# An antibody Fv against an acidic patch on a glyoxalase-like protein

A glutamate at the end of a loop, just before a strand, sat at the centre of the site, touched by two heavy-chain loops of the starting antibody. It belonged to the target, a glyoxalase-like domain-containing protein from Actinomycetes.

Target sequence: MGCLVSHTTVDCRNAYDLSEWWKSLLGYRDIEGDPNQPGHEECMIQDPATGHRILFIEVPEEKQTKNRLHFDLRPRESSRDEEVQRLIDTGATVVADLRGTDGRGTGWVVFADPEDNEFCVLRSEAELDAARTREAEASAPAEAPSV

Starting Fv: VH: QVQLTESGPGLVAPSQSLSITCTVSGFSLTGFRVHWVRQPPGKGLEWLVVILGKGDTAYNSALKSRLSISKDNSKSQVFLKMNSLQTDDTAMYYCARGLVMGYWGQGTTLTVSS VL: DIELTQSPATLSVTPGDSVSLSCRASQSIKKYLHWYQQKSHESPRLLIKYASELESGIPSRFSGSGSGTDFTLSINSVETEDFGMYFCQQNATYPRTFGGGTKLEIK

Here is the predicted structure of the unmutated complex.
Amino acid sequence: MGCLVSHTTVDCRNAYDLSEWWKSLLGYRDIEGDPNQPGHEECMIQDPATGHRILFIEVPEEKQTKNRLHFDLRPRESSRDEEVQRLIDTGATVVADLRGTDGRGTGWVVFADPEDNEFCVLRSEAELDAARTREAEASAPAEAPSV
Amino acid sequence: QVQLTESGPGLVAPSQSLSITCTVSGFSLTGFRVHWVRQPPGKGLEWLVVILGKGDTAYNSALKSRLSISKDNSKSQVFLKMNSLQTDDTAMYYCARGLVMGYWGQGTTLTVSS
Amino acid sequence: DIELTQSPATLSVTPGDSVSLSCRASQSIKKYLHWYQQKSHESPRLLIKYASELESGIPSRFSGSGSGTDFTLSINSVETEDFGMYFCQQNATYPRTFGGGTKLEIK
């Protein structure tokens, strides 16, 4: 009666380097008993909390166009703006800065990973909670993900 | 040190099945794809099948109905099975590793003859 | 399936000659074409990957060029160890396919 999602697959040119970049960003780990190593053409990482897996697999093709699927990320411990700065410092490329200019802290930033895959950084859950509290007194726009 | 070694029955009668094994060392089968390629005597190379590190497979279009590939990651072995053998399946059978096949075994000869 | 056509079928040369081997694809495979050498009773040996990238350990007298449908392997100043079979192979799509081969032989 239908399918389940087994894992997310990312086609890439360098599976080890890209998987290590995402592993560090997401706080994921290698599969137990199957460590990723330099030169591996297929590298899998897993969220220890949820079991979500991402497979990085080398393919001959280079990325040609904007991704039609992308990750929307929320910082675990920091604000959106702190995480945006950290990502810039660790080598992610800003593709579009769509943060609001009205002082409400709305919007998001679109990044590219080292192989130009687009992803978005949204407000943290704490920031959304704070915005909902302000919304009880006045209207505040809900955050909408985009790439 | 990366190595691949093929082993098989050598001689098989027509209509029977082929089962050959590629034993690998120096790398993990979960990190690389492995191909089977054959070469009839005095002829060119024919790609047969691949198994990816995650277990997905792709087959030669003309031979798909007769081929299967599987592996045991813990034993470092890849298995090729071919059914309904005919004399024109006589060939050297190689396994090879990689997105670009840079590492090859020495091959194992299969003769299909009555 | 993508058909690869190699020409000539046989190329007879004297050591020291420079030669070119052709591989044509039935449709564009961009640069996803690789070259192999195979000597008698040996496994294939990767020479060139992605049309023009020389594999580690391969002598610089080998080079590759081309994209799309027309590809060339060149050997500058053939040595006696270079005689044997040469195959092109594509990984643009599955199934993978090989060309029919070119035999390089001593004149």

All structures and binding outcomes here were computed, and none was measured. Numbering runs sequentially along each chain rather than following an antibody scheme. Binder residues are marked VH or VL, and unmarked residues are the target's. Each trial was made on the baseline, the best design up to that point.

## CDR-H1 and the loop around D34

In trial 1, the VH G31H variant rose above the starting design in predicted affinity. Glycine had offered only backbone hydrogen bonds to E41 and E42. Histidine kept these, packed against D34, N36 and H40, and hydrogen-bonded to D34, H40 and the backbones of P35 and E42. Filling this polar niche apparently outweighed the loss of VH T30 packing against D34. The variant became the baseline.

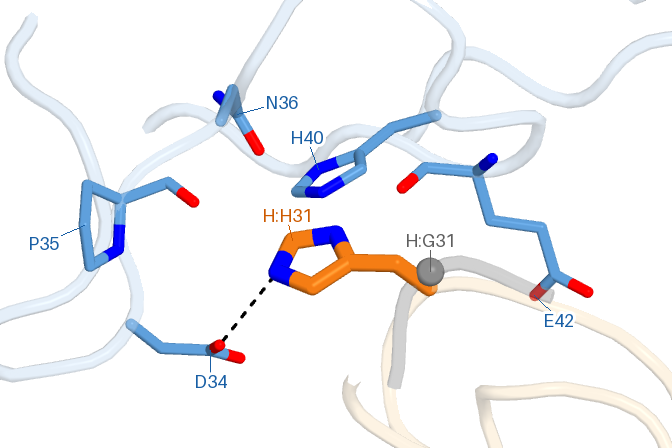
VH G31H, with the old side chain gray, the new one orange, and target D34, P35, N36, H40 and E42 blue. Here and below, any dashes link polar atoms that lie close in one sampled model; the description keeps to bonds found in a majority of the models.

## CDR-H2 and the light-chain edge

The takeaway for VH L52H in trial 2 was that predicted binding held steady. Leucine had only grazed E42 and I57, whereas histidine hydrogen-bonded to the first and packed against the second. VH R33 also gained a salt bridge to E42. The added contacts brought no clear benefit, and leucine stayed.

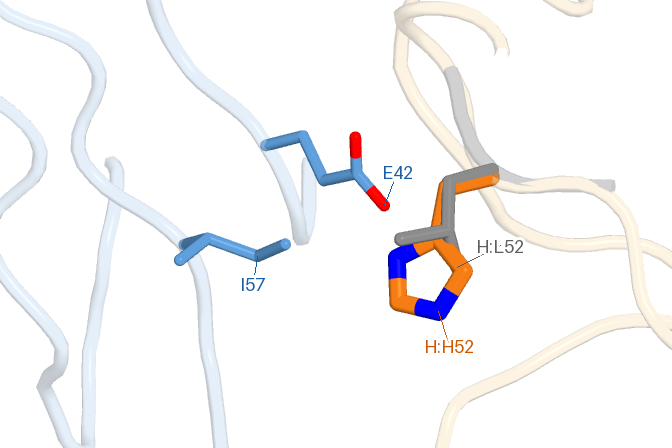
VH L52H beside target E42 and I57.

In trial 3, VL Y50I made the Fv an equivalent binder to the baseline in the prediction. Isoleucine lost the tyrosine's packing against P60, while VL Y32 gained hydrogen bonds to the backbones of P60 and E62, perhaps in compensation. The substitution was not kept.

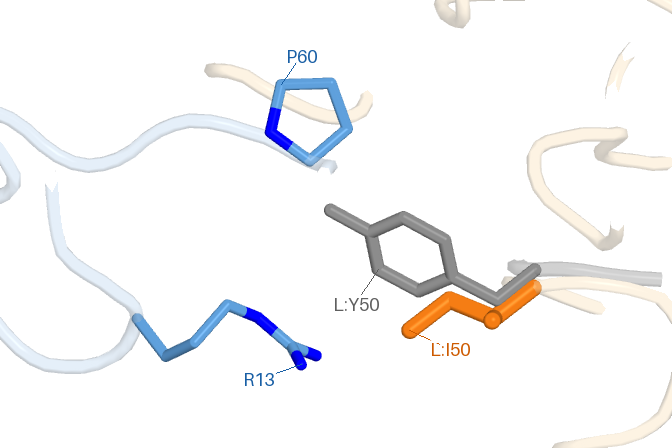
VL Y50I with target R13 and P60.

## The heavy-chain loops around E41 and E42

Carrying VH H31K and VH G98Y in trial 4, the Fv was expected to bind far more weakly than the baseline. Lysine formed a salt bridge with D34 and a hydrogen bond to N36, but lost histidine's hydrogen bond to H40. Tyrosine pressed against E41, which glycine had scarcely reached. Crowding in CDR-H3 was plausible, although either substitution could have been responsible.

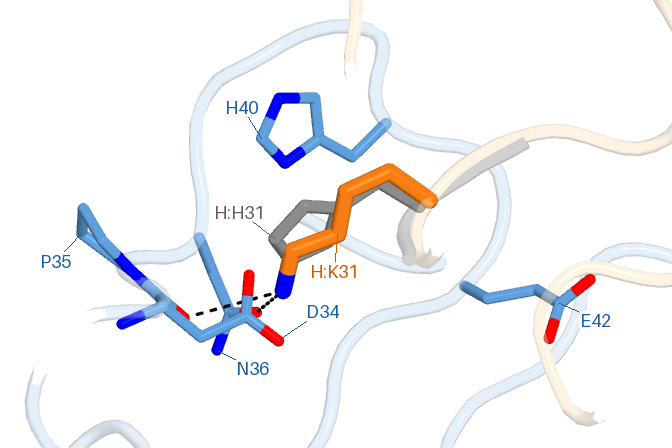
VH H31K among target D34, P35, N36, H40 and E42.

For trial 5, VH G53L with VL K30R, predicted affinity fell sharply. Leucine retained the backbone hydrogen bond to E42 and added packing against E42 and L55. Arginine merely brushed E62 and Q64, and VL Y50 lost its contact with P60. These changes hardly explained so large a drop, though CDR-H2 may have needed glycine's backbone freedom.

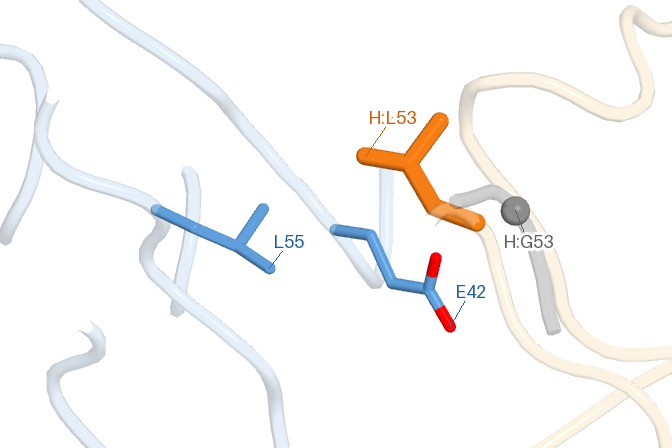
VH G53L beside target E42 and L55.

Trial 6 tested VH L52E, and modelled binding held steady. Like leucine, glutamate only skimmed E42 and I57, perhaps too distantly for its charge to matter. VH R33 picked up packing against I57, and VL Y32 a hydrogen bond to the E62 backbone. The baseline stood.

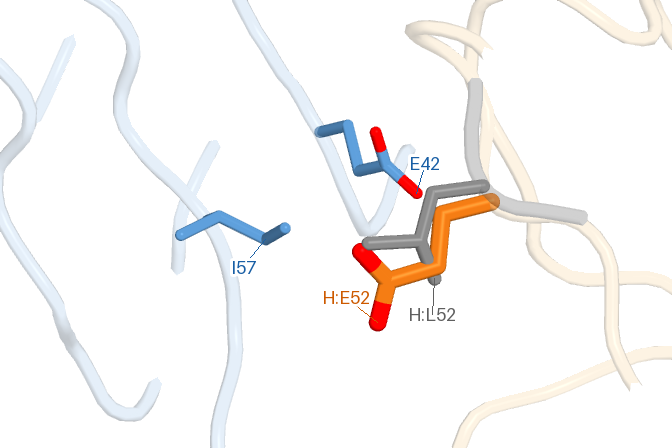
VH L52E near target E42 and I57.

In trial 7, VH F32Q and VH R33N made the Fv a far poorer predicted binder. Phenylalanine had lain against G39, H40 and E41, and arginine had hydrogen-bonded to the E58 backbone. The variant could not be placed reliably on the target, so its contacts were unknown. Losing both a ring and a positive charge probably suited this acidic surface badly.

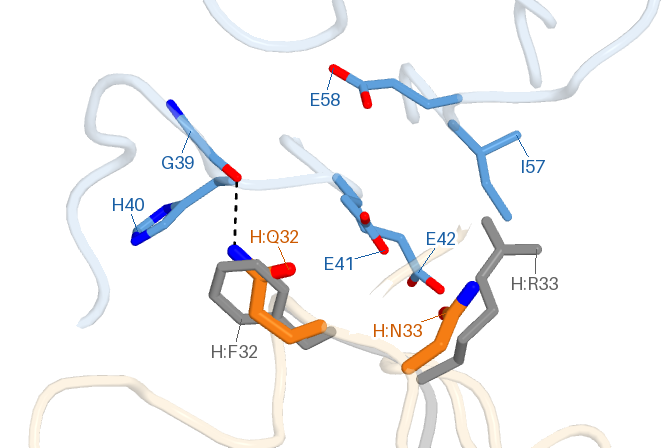
VH F32Q and VH R33N with target G39, H40, E41 and E58.

## CDR-H2 and the strand surface

With VH L52Y, VH D56M and VL Y94R in trial 8, the Fv was expected to bind more strongly than the baseline. Tyrosine packed against E42 and I57, where leucine had made only glancing contact. The other two positions had no stable target contact before or after. The ring's reach was the most visible explanation, but it was never tested alone. All three substitutions were carried forward.

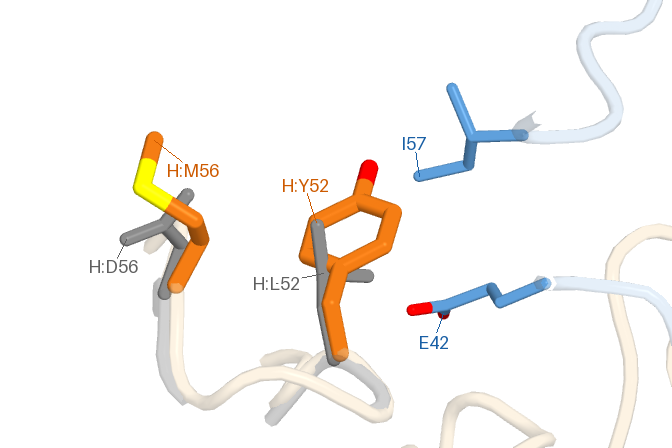
VH L52Y and VH D56M with target E42 and I57.

For the VH K54Y and VH V100L variant of trial 9, predicted affinity rose. Tyrosine gave up lysine's salt bridge to D34 but kept the backbone hydrogen bond to E42 and the packing against M44 and L55. Neither residue at VH 100 held a steady target contact. A ring may have suited the hydrophobic patch, or leucine may have supported CDR-H3. Both entered the baseline.

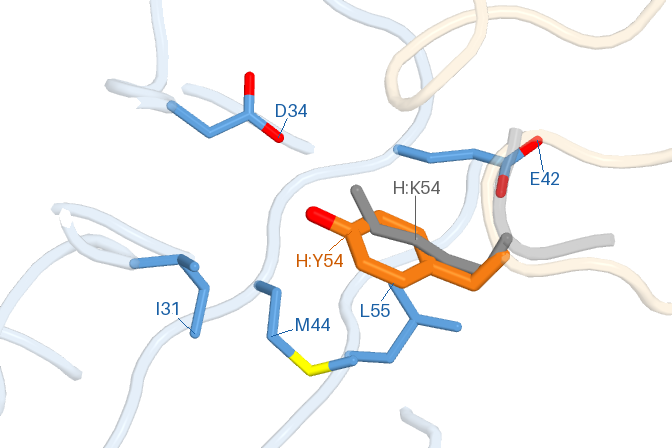
VH K54Y with target I31, D34, E42, M44 and L55.

## CDR-H3 and the stretch around P60

The takeaway from trial 10, VH L99F, was that computed binding deteriorated. Phenylalanine kept the backbone hydrogen bond to E41 and the packing against V59 and P60, but lost leucine's contact with E58. VH R33 gained a salt bridge to E42. The branched leucine seemed the better fit and was retained.

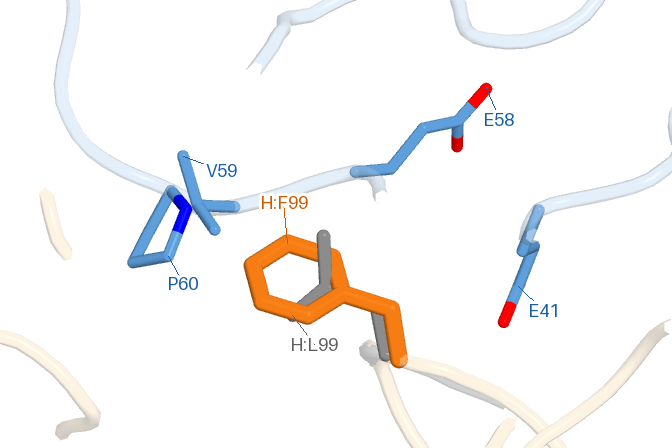
VH L99F against target E41, E58, V59 and P60.

## Across the heavy-chain face

In trial 11, VH H31G, VH R33H and VH Y52L together made a much poorer predicted binder. Glycine surrendered the contacts with D34, N36 and H40, and leucine lost the packing against I57. Histidine at VH 33 engaged E42 in place of arginine's salt bridge to E41 and hydrogen bond to the E58 backbone. Trial 1 suggested that the return to glycine explained part of the loss.

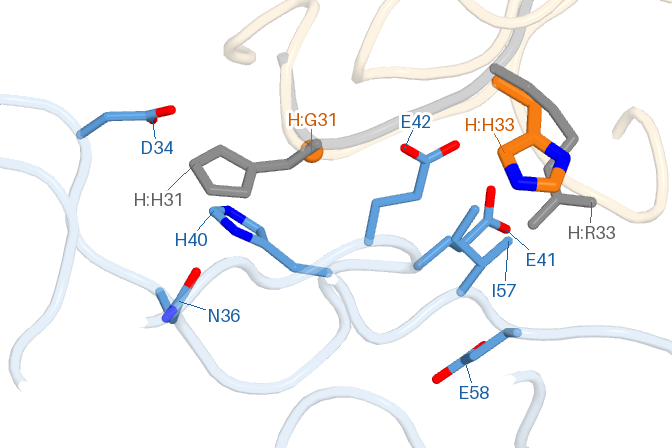
VH H31G and VH R33H with target D34, N36, H40, E41, E42 and E58.

Carrying VH F32L and VH G53N in trial 12, the Fv was modelled as far weaker than the baseline. Leucine touched E41 but no longer covered G39 and H40. Asparagine added packing against E42, while neighbouring VH Y54 lost its backbone hydrogen bond to that glutamate. Either the missing ring or a disturbed CDR-H2 could have contributed.

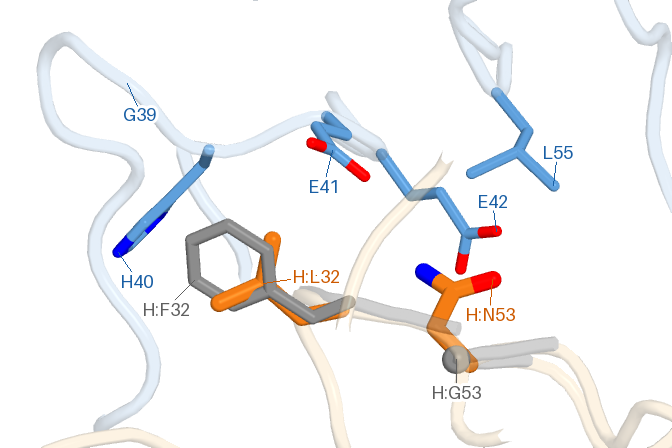
VH F32L and VH G53N with target G39, H40, E41, E42 and L55.

For VH F32K with VH Y54W in trial 13, computed affinity fell steeply. Lysine hydrogen-bonded to the G39 backbone and still met E41, but lost the packing against G39 and H40. Tryptophan preserved tyrosine's contacts and also reached I31. That made the lost phenylalanine the likelier cause, though it was not isolated.

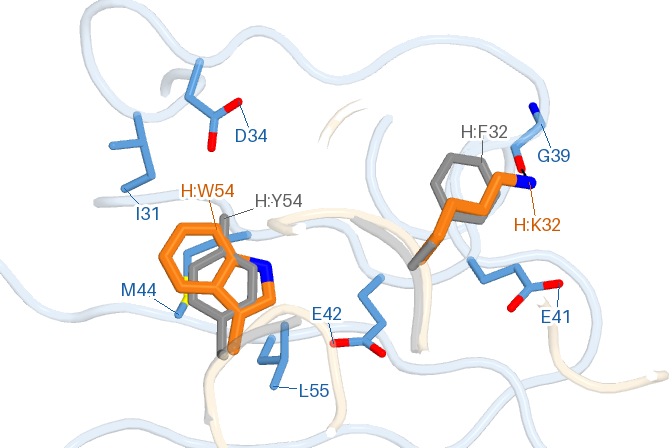
VH Y54W and VH F32K with target I31, G39, E41, M44 and L55.

Trial 14 combined VH F32T, VH Y52R and VH L99R, and predicted binding deteriorated badly. The old side chains had packed along G39 to E42 and I57 to P60. No dependable arrangement of the new complex emerged. Extra positive charge apparently could not replace that packing, even on an acidic target.

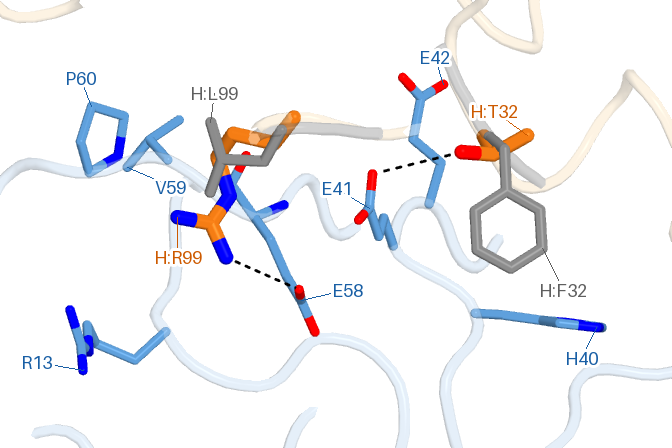
VH L99R and VH F32T with target H40, E41, E58, V59 and P60.

## The CDR-H2 tip over M44 and L55

Relative to the baseline, VH R33S and VH Y54R in trial 15 gave a poorer predicted binder. Serine only grazed E41 and E42, losing the bonds to E41 and the E58 backbone. The new arginine formed a salt bridge with D34 and still lay against M44 and L55, but lacked the backbone hydrogen bond to E42. Either loss might have mattered.

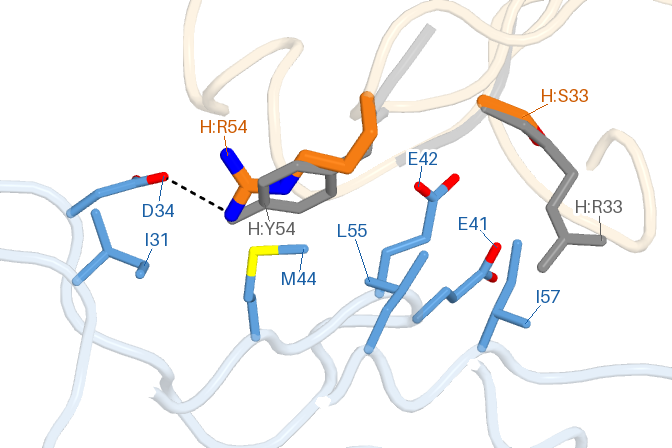
VH Y54R and VH R33S with target D34, E41, E42, M44 and L55.

Carrying VH Y54I in trial 16, the Fv was expected to bind about as well as the baseline. Isoleucine preserved the backbone hydrogen bond to E42 and the packing against M44 and L55, and also touched H7. An aromatic ring thus seemed unnecessary here, although tyrosine remained in the baseline.

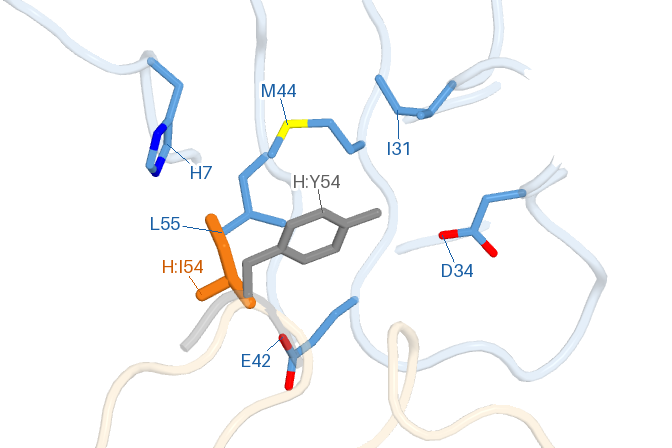
VH Y54I with target H7, E42, M44 and L55.

For the VH G53R and VH Y54F variant of trial 17, predicted affinity fell. Arginine kept its backbone hydrogen bond to E42 and added a salt bridge to D34. Phenylalanine packed against H7, M44 and L55 but lost the backbone bond to E42. As in trial 12, replacing glycine may have shifted the loop.

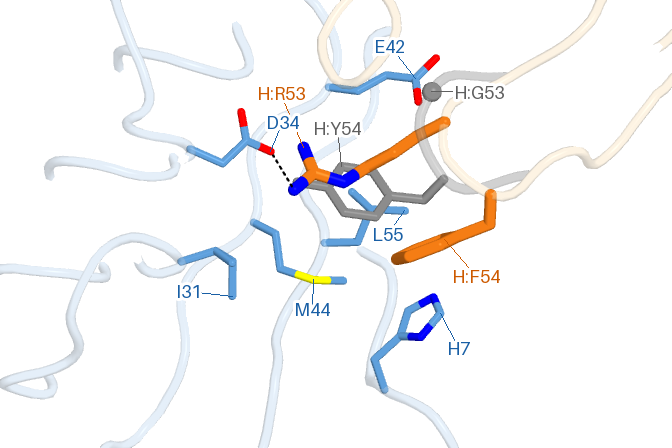
VH Y54F and VH G53R with target H7, D34, E42, M44 and L55.

## The whole interface

The best design came from trial 9 and carried VH G31H, VH L52Y, VH K54Y, VH D56M, VH V100L and VL Y94R. It was predicted to bind far better than the starting Fv, with a confidently modelled interface.

Final Fv: VH: QVQLTESGPGLVAPSQSLSITCTVSGFSLTHFRVHWVRQPPGKGLEWLVVIYGYGMTAYNSALKSRLSISKDNSKSQVFLKMNSLQTDDTAMYYCARGLLMGYWGQGTTLTVSS VL: DIELTQSPATLSVTPGDSVSLSCRASQSIKKYLHWYQQKSHESPRLLIKYASELESGIPSRFSGSGSGTDFTLSINSVETEDFGMYFCQQNATRPRTFGGGTKLEIK

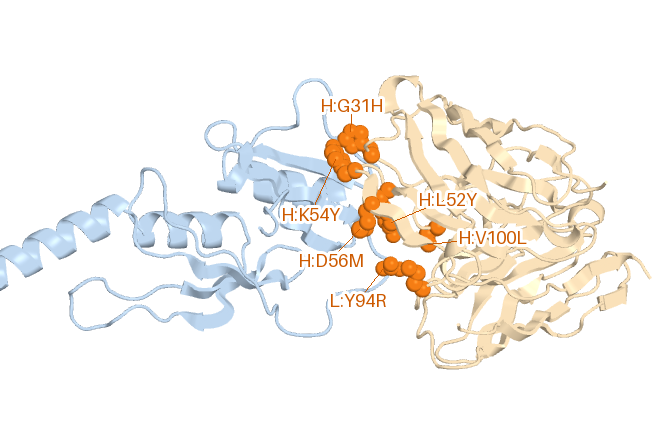
The final complex, with the target pale blue, the binder pale orange, and side chains that differ from the start as orange spheres.

The predictions favored a heavy chain whose backbone hydrogen-bonded to E41 and E42, surrounded by closely fitting side chains. Histidine at VH 31, nestled among D34, N36 and H40, was the only improvement isolated by a single substitution. Leucine suited VH 99 better than phenylalanine did. The best design also had tyrosine at VH 52 against E42 and I57, and a hydrophobic side chain at VH 54 over M44 and L55, where tyrosine and isoleucine served about equally. VL Y32, VL Y50 and VL N91 surrounded P60, with VL 50 tolerating isoleucine.

The predictions also favored keeping the ring of VH F32, the long cationic side chain of VH R33 and the flexibility of VH G53. Every variant that replaced one of them fared worse, although each carried other substitutions too. The trade to avoid was giving up fitted packing or backbone hydrogen bonds for extra charge: new salt bridges to D34 from VH 31, VH 53 or VH 54 all appeared in designs with weaker predicted binding.